# Reviewing a minibinder against the phosphodiesterase YaeI

The target was the bacterial phosphodiesterase YaeI, and the starting design was a 91-residue minibinder.

Target sequence: MWESGWLEVNRREVKLDKPHALETPIKVLHLSDLHASKVVSLAYLRRALKMGLDLQPDLICVTGDFITWKYKRYAEYAEVLSQLSAAAPTFACLGNHDGGSWAEGKMKLGNGDSAEVRELLKTAKIQLLHNEHTTTTINGREINLVGVGDLWNRECEPKAAFDGIDTTRPTLLLSHNPDTKDELAAYPWQLMLSGHTHGGQLYLPGLGAPLAPVKNKKFVRGLHRLDTRWLHISKGVGSLHGVRFNCRPEVTLLTVA

Starting design: DRRRLARRLARIFQLFFDVAREILADDDDDDDDDEITKKDAREMLKALEKRAKKLFKNDRDFDPDSIDFMRFVDDAWDLFELVAVFHLRRR

Computed backbone of the complex, before any changes:
Amino acid sequence: MWESGWLEVNRREVKLDKPHALETPIKVLHLSDLHASKVVSLAYLRRALKMGLDLQPDLICVTGDFITWKYKRYAEYAEVLSQLSAAAPTFACLGNHDGGSWAEGKMKLGNGDSAEVRELLKTAKIQLLHNEHTTTTINGREINLVGVGDLWNRECEPKAAFDGIDTTRPTLLLSHNPDTKDELAAYPWQLMLSGHTHGGQLYLPGLGAPLAPVKNKKFVRGLHRLDTRWLHISKGVGSLHGVRFNCRPEVTLLTVA
Amino acid sequence: DRRRLARRLARIFQLFFDVAREILADDDDDDDDDEITKKDAREMLKALEKRAKKLFKNDRDFDPDSIDFMRFVDDAWDLFELVAVFHLRRR
């Protein structure tokens, strides 16, 4: 199928610094920006998520933008998403399209709050992390997962998200917008997972992505070393073939050690 | 350098808006259950054109790192994808 031939399946390795290094690696499937809509069908999303699940992850993280605009087919969408939680523990944060003050724009046709997407996630048994953290055990090792609200919706509250966290555990941070990396620099995480950029809209070899929707145009895709920490930015799953340049949609397996 | 970038981007987006207007002008696409219609897309186009005029009004004031410009680009790409879907469904 032409759509599945366009989807990238990427594998990346992340080595955490002591004392947070993992002797038994954890396979994290990073998904983002599904954008269920008139543009991105549930049939495509079902196939794309299956390609990620075939990588046999231990943990699944979905970094927001589940929808583009108002959406109706939530029952079928929840069924599609439930294949993730059936395969592995699945956590999510919300993106700017999932409802809130950014969607308040009169011509965006989006929701003014996130109630519908929250219900979608609950039905699909995906744990939403919205300015909060939790601990999960993967391969016998306790790991913190933190999620913050979306930056453009003005919902990013990192003090609340990290309140009381046990800093001795390896900590994965879900934040839809990679621009939060600067505000979150003061907080104790080792790997941040983001989306938002769609790879930069137009990615020009040698020049980068001048139209990327982020302040620092360097951070639009891929795995980045930030001093002692890591940032992975997914190009996202949900995009129409041929509308962006050099920005193929992707599913990514991160082997974290 | 910023002024040249502003003028080039204004031209690129104007070309996009002109193409989108032509694709969206046809009233014969009608999906009874569509959440987003051609009429909705035309309204998005009008709103984006107004925002573009404000953003590019004075090329000396253009800031590609502003939140308003970044939001504009994001919204424009959403419309571009939607317009492409309407185009692919033309007879």

The binder's third helix formed most of the interface. Along it, Met70 lay against the target's Trp152 and Pro213, Asp74 and Asp78 hydrogen-bonded to the target's His97, and Trp77 and Glu81 met the target's Val243 and Arg244. The binder's second helix and the acidic loop before it faced the target's Lys38, Trp69, Lys72 and Leu109, while the first helix touched the target's Leu211.

All structures and changes in binding described here are computed predictions, not measurements. Each variant was made from the best design so far and compared with it.

## The outer contacts and the third helix

Leu9Asn with Asp33Leu underperformed the starting design in silico. Leu9 had packed against the target's Leu211, which the polar asparagine only grazed. In the loop, Leu33 gave up a faint contact with the target's Lys72. Lost hydrophobic packing is a plausible cause, though the mutations were not separated.

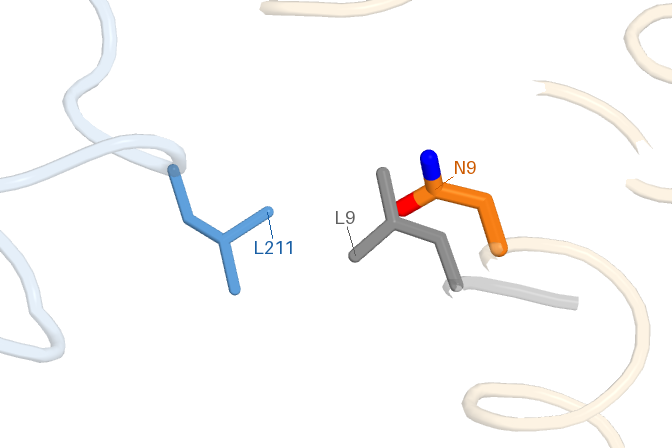
Leu9Asn beside the target's Leu211, with the old side chain gray, the new one orange and target residues blue. Dashes in these pictures mark polar contacts in a single prediction; only those that persist from model to model count as bonds in the text.

The pair Glu35Asn and Glu81His also underperformed. Glu81 had formed a salt bridge with the target's Arg244 and a hydrogen bond to its Leu240 backbone. Histidine kept neither, although it still packed on the target's Val39 and Val243. Asn35 shifted a backbone hydrogen bond from the target's Lys72 to Lys70. The missing acid may have mattered, since histidine cannot offer arginine a negative charge.

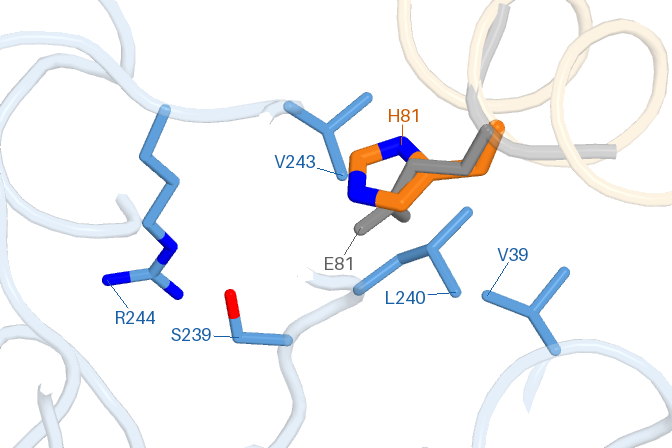
Glu81His among the target's Val39, Leu240, Val243 and Arg244.

Combining Glu43Asp with Ala84Leu gave a variant that underperformed in silico. Position 43 had no lasting target contact either way, and Leu84, like alanine, only brushed the region around the target's Val243. Elsewhere, the binder's Asp78 and Glu81 lost their hydrogen bonds to the target's His97 and Leu240, suggesting an indirect disturbance of the helix.

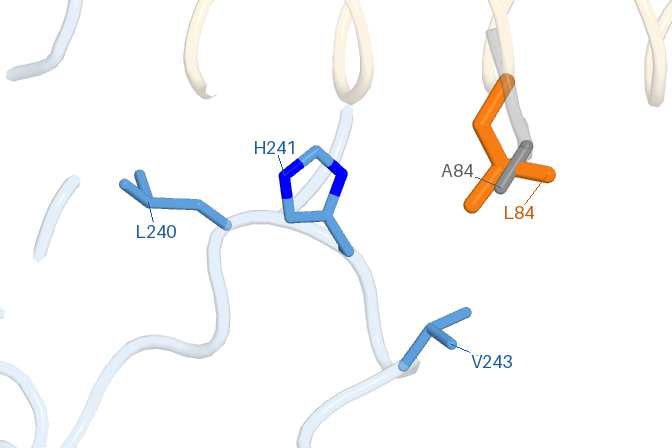
Ala84Leu near the target's Leu240, His241 and Val243.

With Trp77Gln and Phe86Asp, the design underperformed by a wide margin, and no reliable bound structure emerged. Trp77 had rested against the target's Gln201, Leu211 and Arg244 and hydrogen-bonded to its Val243 backbone, while Phe86 had covered the target's Lys38. Smaller polar residues probably could not replace these aromatic surfaces, but either loss could have been responsible.

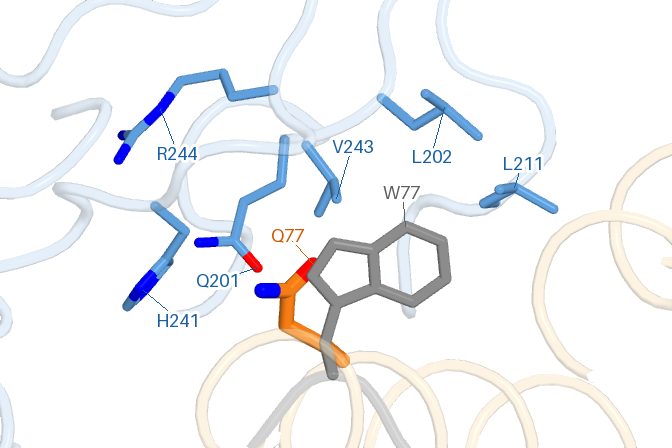
Trp77Gln with the target's Gln201, Leu211, Val243 and Arg244.

Glu35Gly together with Glu81Asp performed on a par with the starting design. The shorter acid kept the salt bridge to the target's Arg244 and hydrogen-bonded to its His241 in place of Leu240. Gly35 had little contact with the target, but the binder's Ile36 gained a backbone hydrogen bond to the target's Lys38. Charge at position 81 may therefore count for more than length.

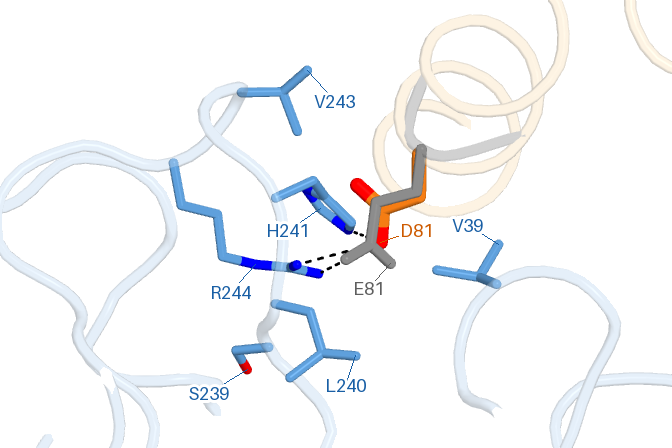
Glu81Asp facing the target's Val39, Leu240, His241 and Arg244.

## Contacts with the target's lysines and Trp69

Asp34Ser and Phe69Met left predicted performance about level. Serine replaced a salt bridge to the target's Lys38 with a hydrogen bond, and methionine let go of the target's Leu211. Neither original contact appeared essential here.

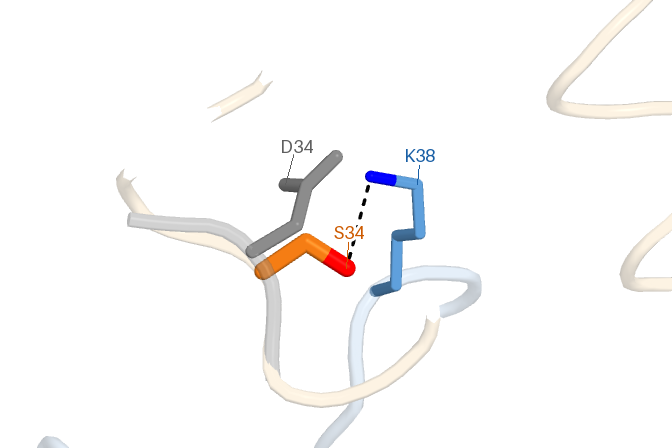
Asp34Ser beside the target's Lys38.

Arg51Tyr, made alone, likewise made no clear difference. It removed a positive charge near the target's Lys108, but the tyrosine found no stable partner. The binder's Leu48 picked up packing on the target's Met107, without evident benefit.

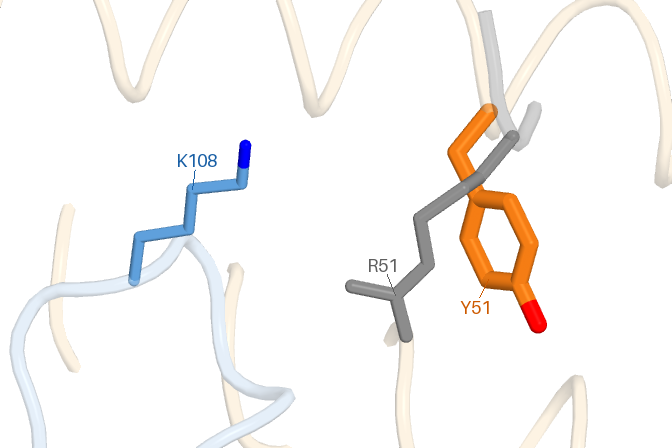
Arg51Tyr near the target's Lys108.

The variant carrying Glu35Gln and Glu81Asn underperformed severely in silico and could not be placed on the target with confidence. Both acids had become neutral amides, which ruled out a salt bridge from position 81 to the target's Arg244. That fitted the histidine and aspartate results, although position 35 had changed in each case too.

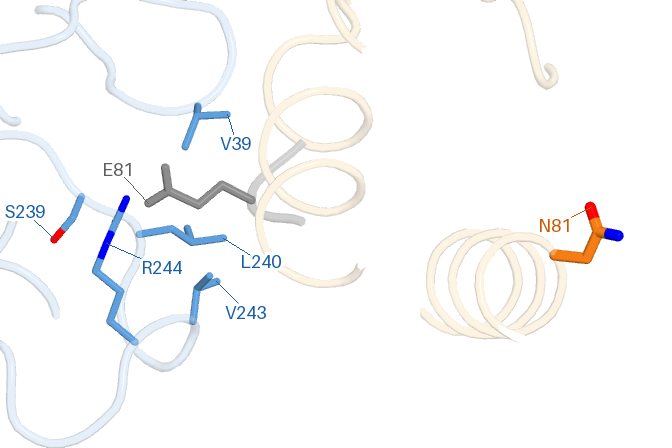
Glu81Asn, laid onto the earlier design's pose, with the target's Val39, Leu240, Val243 and Arg244.

On its own, Glu35Ile underperformed. Glutamate had packed on the target's Tyr71 and Lys72 and hydrogen-bonded to the Lys72 backbone, whereas isoleucine only packed on Lys70. Contacts shifted elsewhere too, with the binder's Asp40 and Met44 leaving the target's Leu109 and Trp69, respectively. A branched, hydrophobic side chain may have restricted how this polar loop could settle.

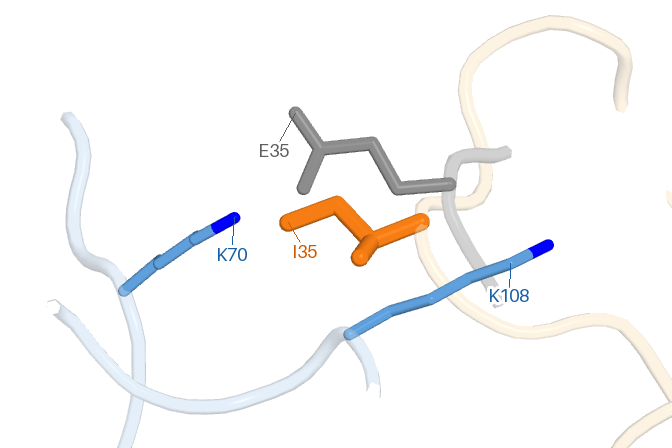
Glu35Ile, with the old binder laid onto the new pose, near the target's Lys70 and Lys108.

Ile36Lys plus Phe86Met underperformed heavily, leaving no dependable model of the complex. Ile36 had sat against the target's Trp69 and Leu109, a hydrophobic patch flanked by lysines and probably a poor place for another positive charge. The ring against the target's Lys38 was also gone, so the cause remained ambiguous.

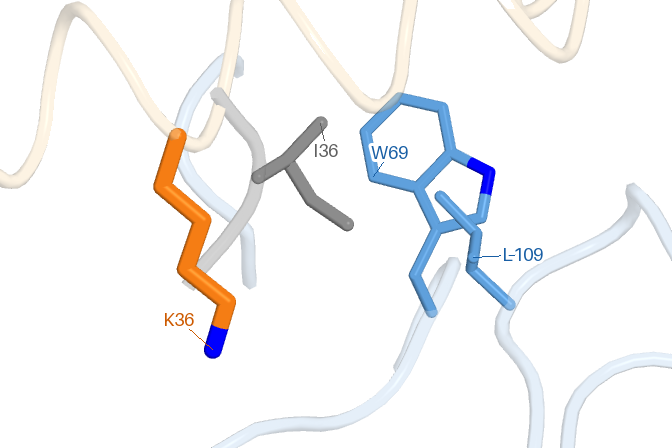
Ile36Lys, laid onto the earlier design's pose, beside the target's Trp69 and Leu109.

## Around the target's His97 and Trp152

Ala47Asp with Asp78His outperformed the starting design in silico, and both mutations were carried forward. Asp78 had hydrogen-bonded to the target's His97, whereas histidine packed against the target's His35, Thr68, Trp69 and His97. Asp47 retained only a trace of alanine's contact with the target's Met107. A ring fitting this aromatic-rich recess was the likelier source of the gain, though it was not tested alone.

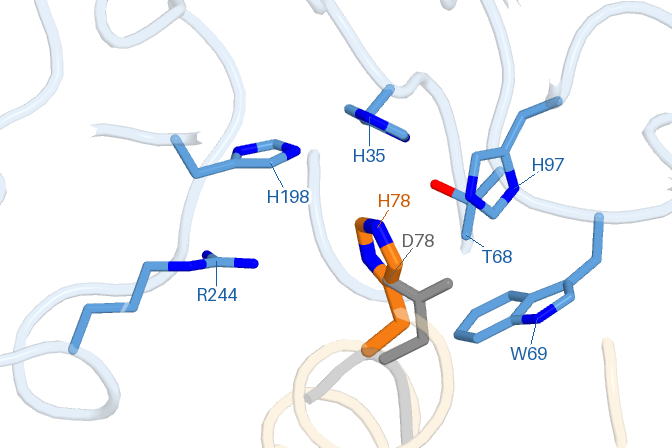
Asp78His among the target's His35, Thr68, Trp69 and His97.

Adding Ile67Glu and Phe86Tyr produced a variant that outperformed the best design so far and replaced it. Ile67 had packed on the target's Trp152, while glutamate formed a salt bridge with nearby Arg154. Tyr86 kept an aromatic ring and hydrogen-bonded to the target's Lys38. Both mutations gave a basic target residue a polar partner, and either could have helped.

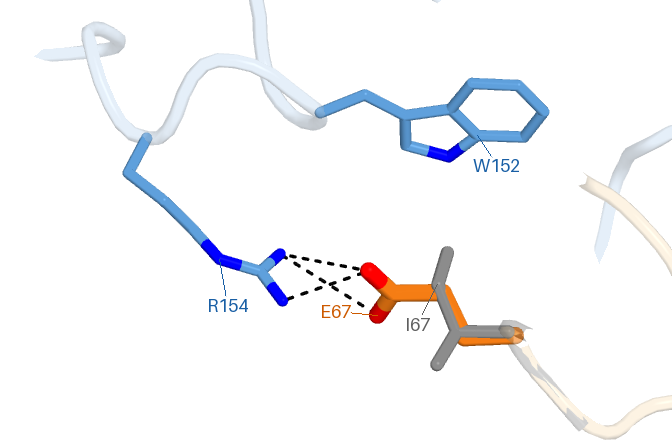
Ile67Glu with the target's Trp152 and Arg154.

## The acidic loop and the start of the third helix

Asp33Met performed much like the best design so far. Both side chains merely skimmed the target's Lys72, suggesting that this position contributed little directly.

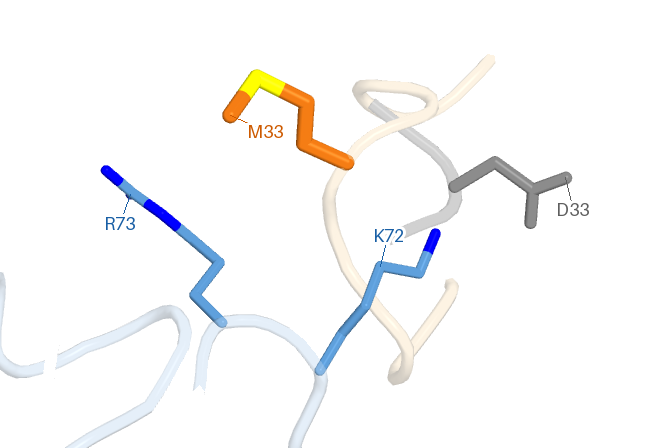
Asp33Met, with the old binder laid onto the new pose, near the target's Lys72 and Arg73.

Asp65Glu paired with Arg71Gln was also roughly neutral in silico. Glu65 lost the salt bridge to the target's Lys217. Gln71 still packed on the target's Trp152, traded a hydrogen bond to that residue's backbone for one to Trp102, and removed a like charge near Arg154. Gains and losses may have cancelled.

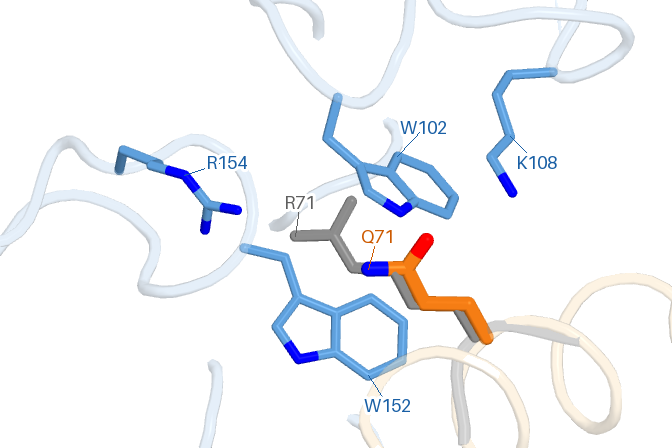
Arg71Gln among the target's Trp102, Trp152 and Arg154.

Asp30Pro and Arg71Asn together underperformed. Like glutamine, Asn71 hydrogen-bonded to the target's Trp102, but the shorter side chain no longer packed on Trp152. Proline removed the salt bridge from Asp30 to the target's Lys38 and probably stiffened the loop. Either change could explain the decline.

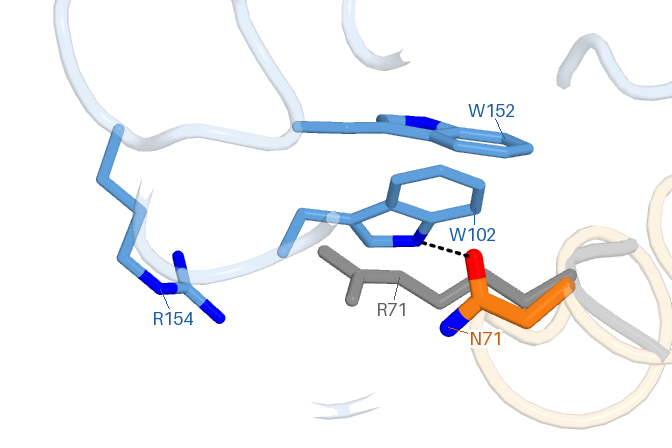
Arg71Asn with the target's Trp102, Trp152 and Arg154.

Glu35Gly, this time alone, outperformed the best design so far in silico and was kept. Glutamate's packing on the target's Lys70 and Tyr71 gave way to a backbone hydrogen bond with Lys70. The binder's Asp31 took over from Asp30 in pairing with the target's Lys38, and Asp32 gained a backbone hydrogen bond to the target's Lys72, though Tyr86 lost its hydrogen bond. Glycine's flexibility probably let the loop lie more closely along the target. Its earlier neutral result had come with Glu81Asp and on a different background.

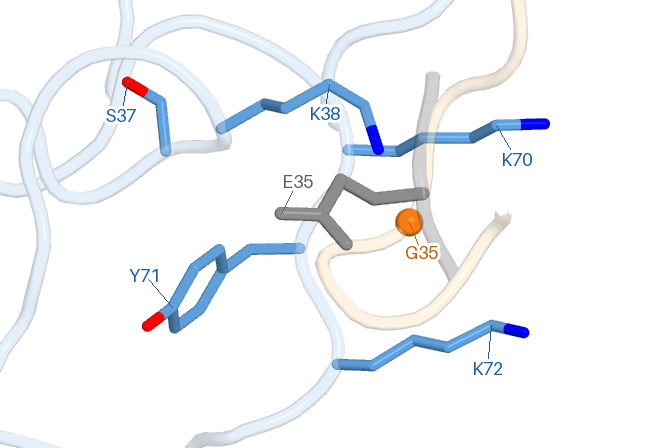
Glu35Gly beside the target's Lys38, Lys70, Tyr71 and Lys72.

## The assembled interface

The best design overall carried Glu35Gly, Ala47Asp, Ile67Glu, Asp78His and Phe86Tyr. It far outperformed the starting design in silico, with a confidently predicted interface.

Final design: DRRRLARRLARIFQLFFDVAREILADDDDDDDDDGITKKDAREMLKDLEKRAKKLFKNDRDFDPDSEDFMRFVDDAWHLFELVAVYHLRRR

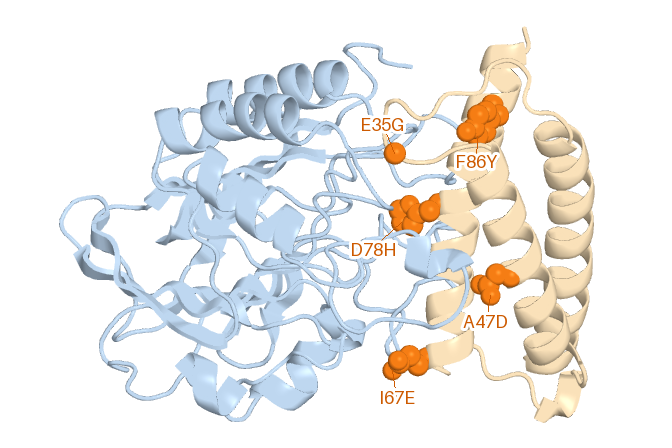
The whole final complex, with the target pale blue, the binder pale orange and the side chains that differ from the start as orange spheres.

The predictions favored a third helix presenting Trp77 to the target's Leu211 and Val243, His78 to its His35, Trp69 and His97, and an acid at position 81 to its Arg244. Met70 and Asp74 remained against the target's Trp152, with Glu67 pairing with its Arg154 and an aromatic residue at position 86 covering its Lys38. Hydrophobic side chains at binder positions 9, 36 and 44 suited the target's Leu211, Trp69 and Leu109. The lysine-rich edge of the target favored an acidic, flexible loop with glycine at position 35.

The clearest single mutation to avoid was isoleucine at position 35. On the weaker evidence of paired mutations, the predictions also argued against removing the acid at 81, losing the rings at 77 or 86, placing lysine at 36, making position 9 polar, or shortening residue 71 until it no longer packed on the target's Trp152.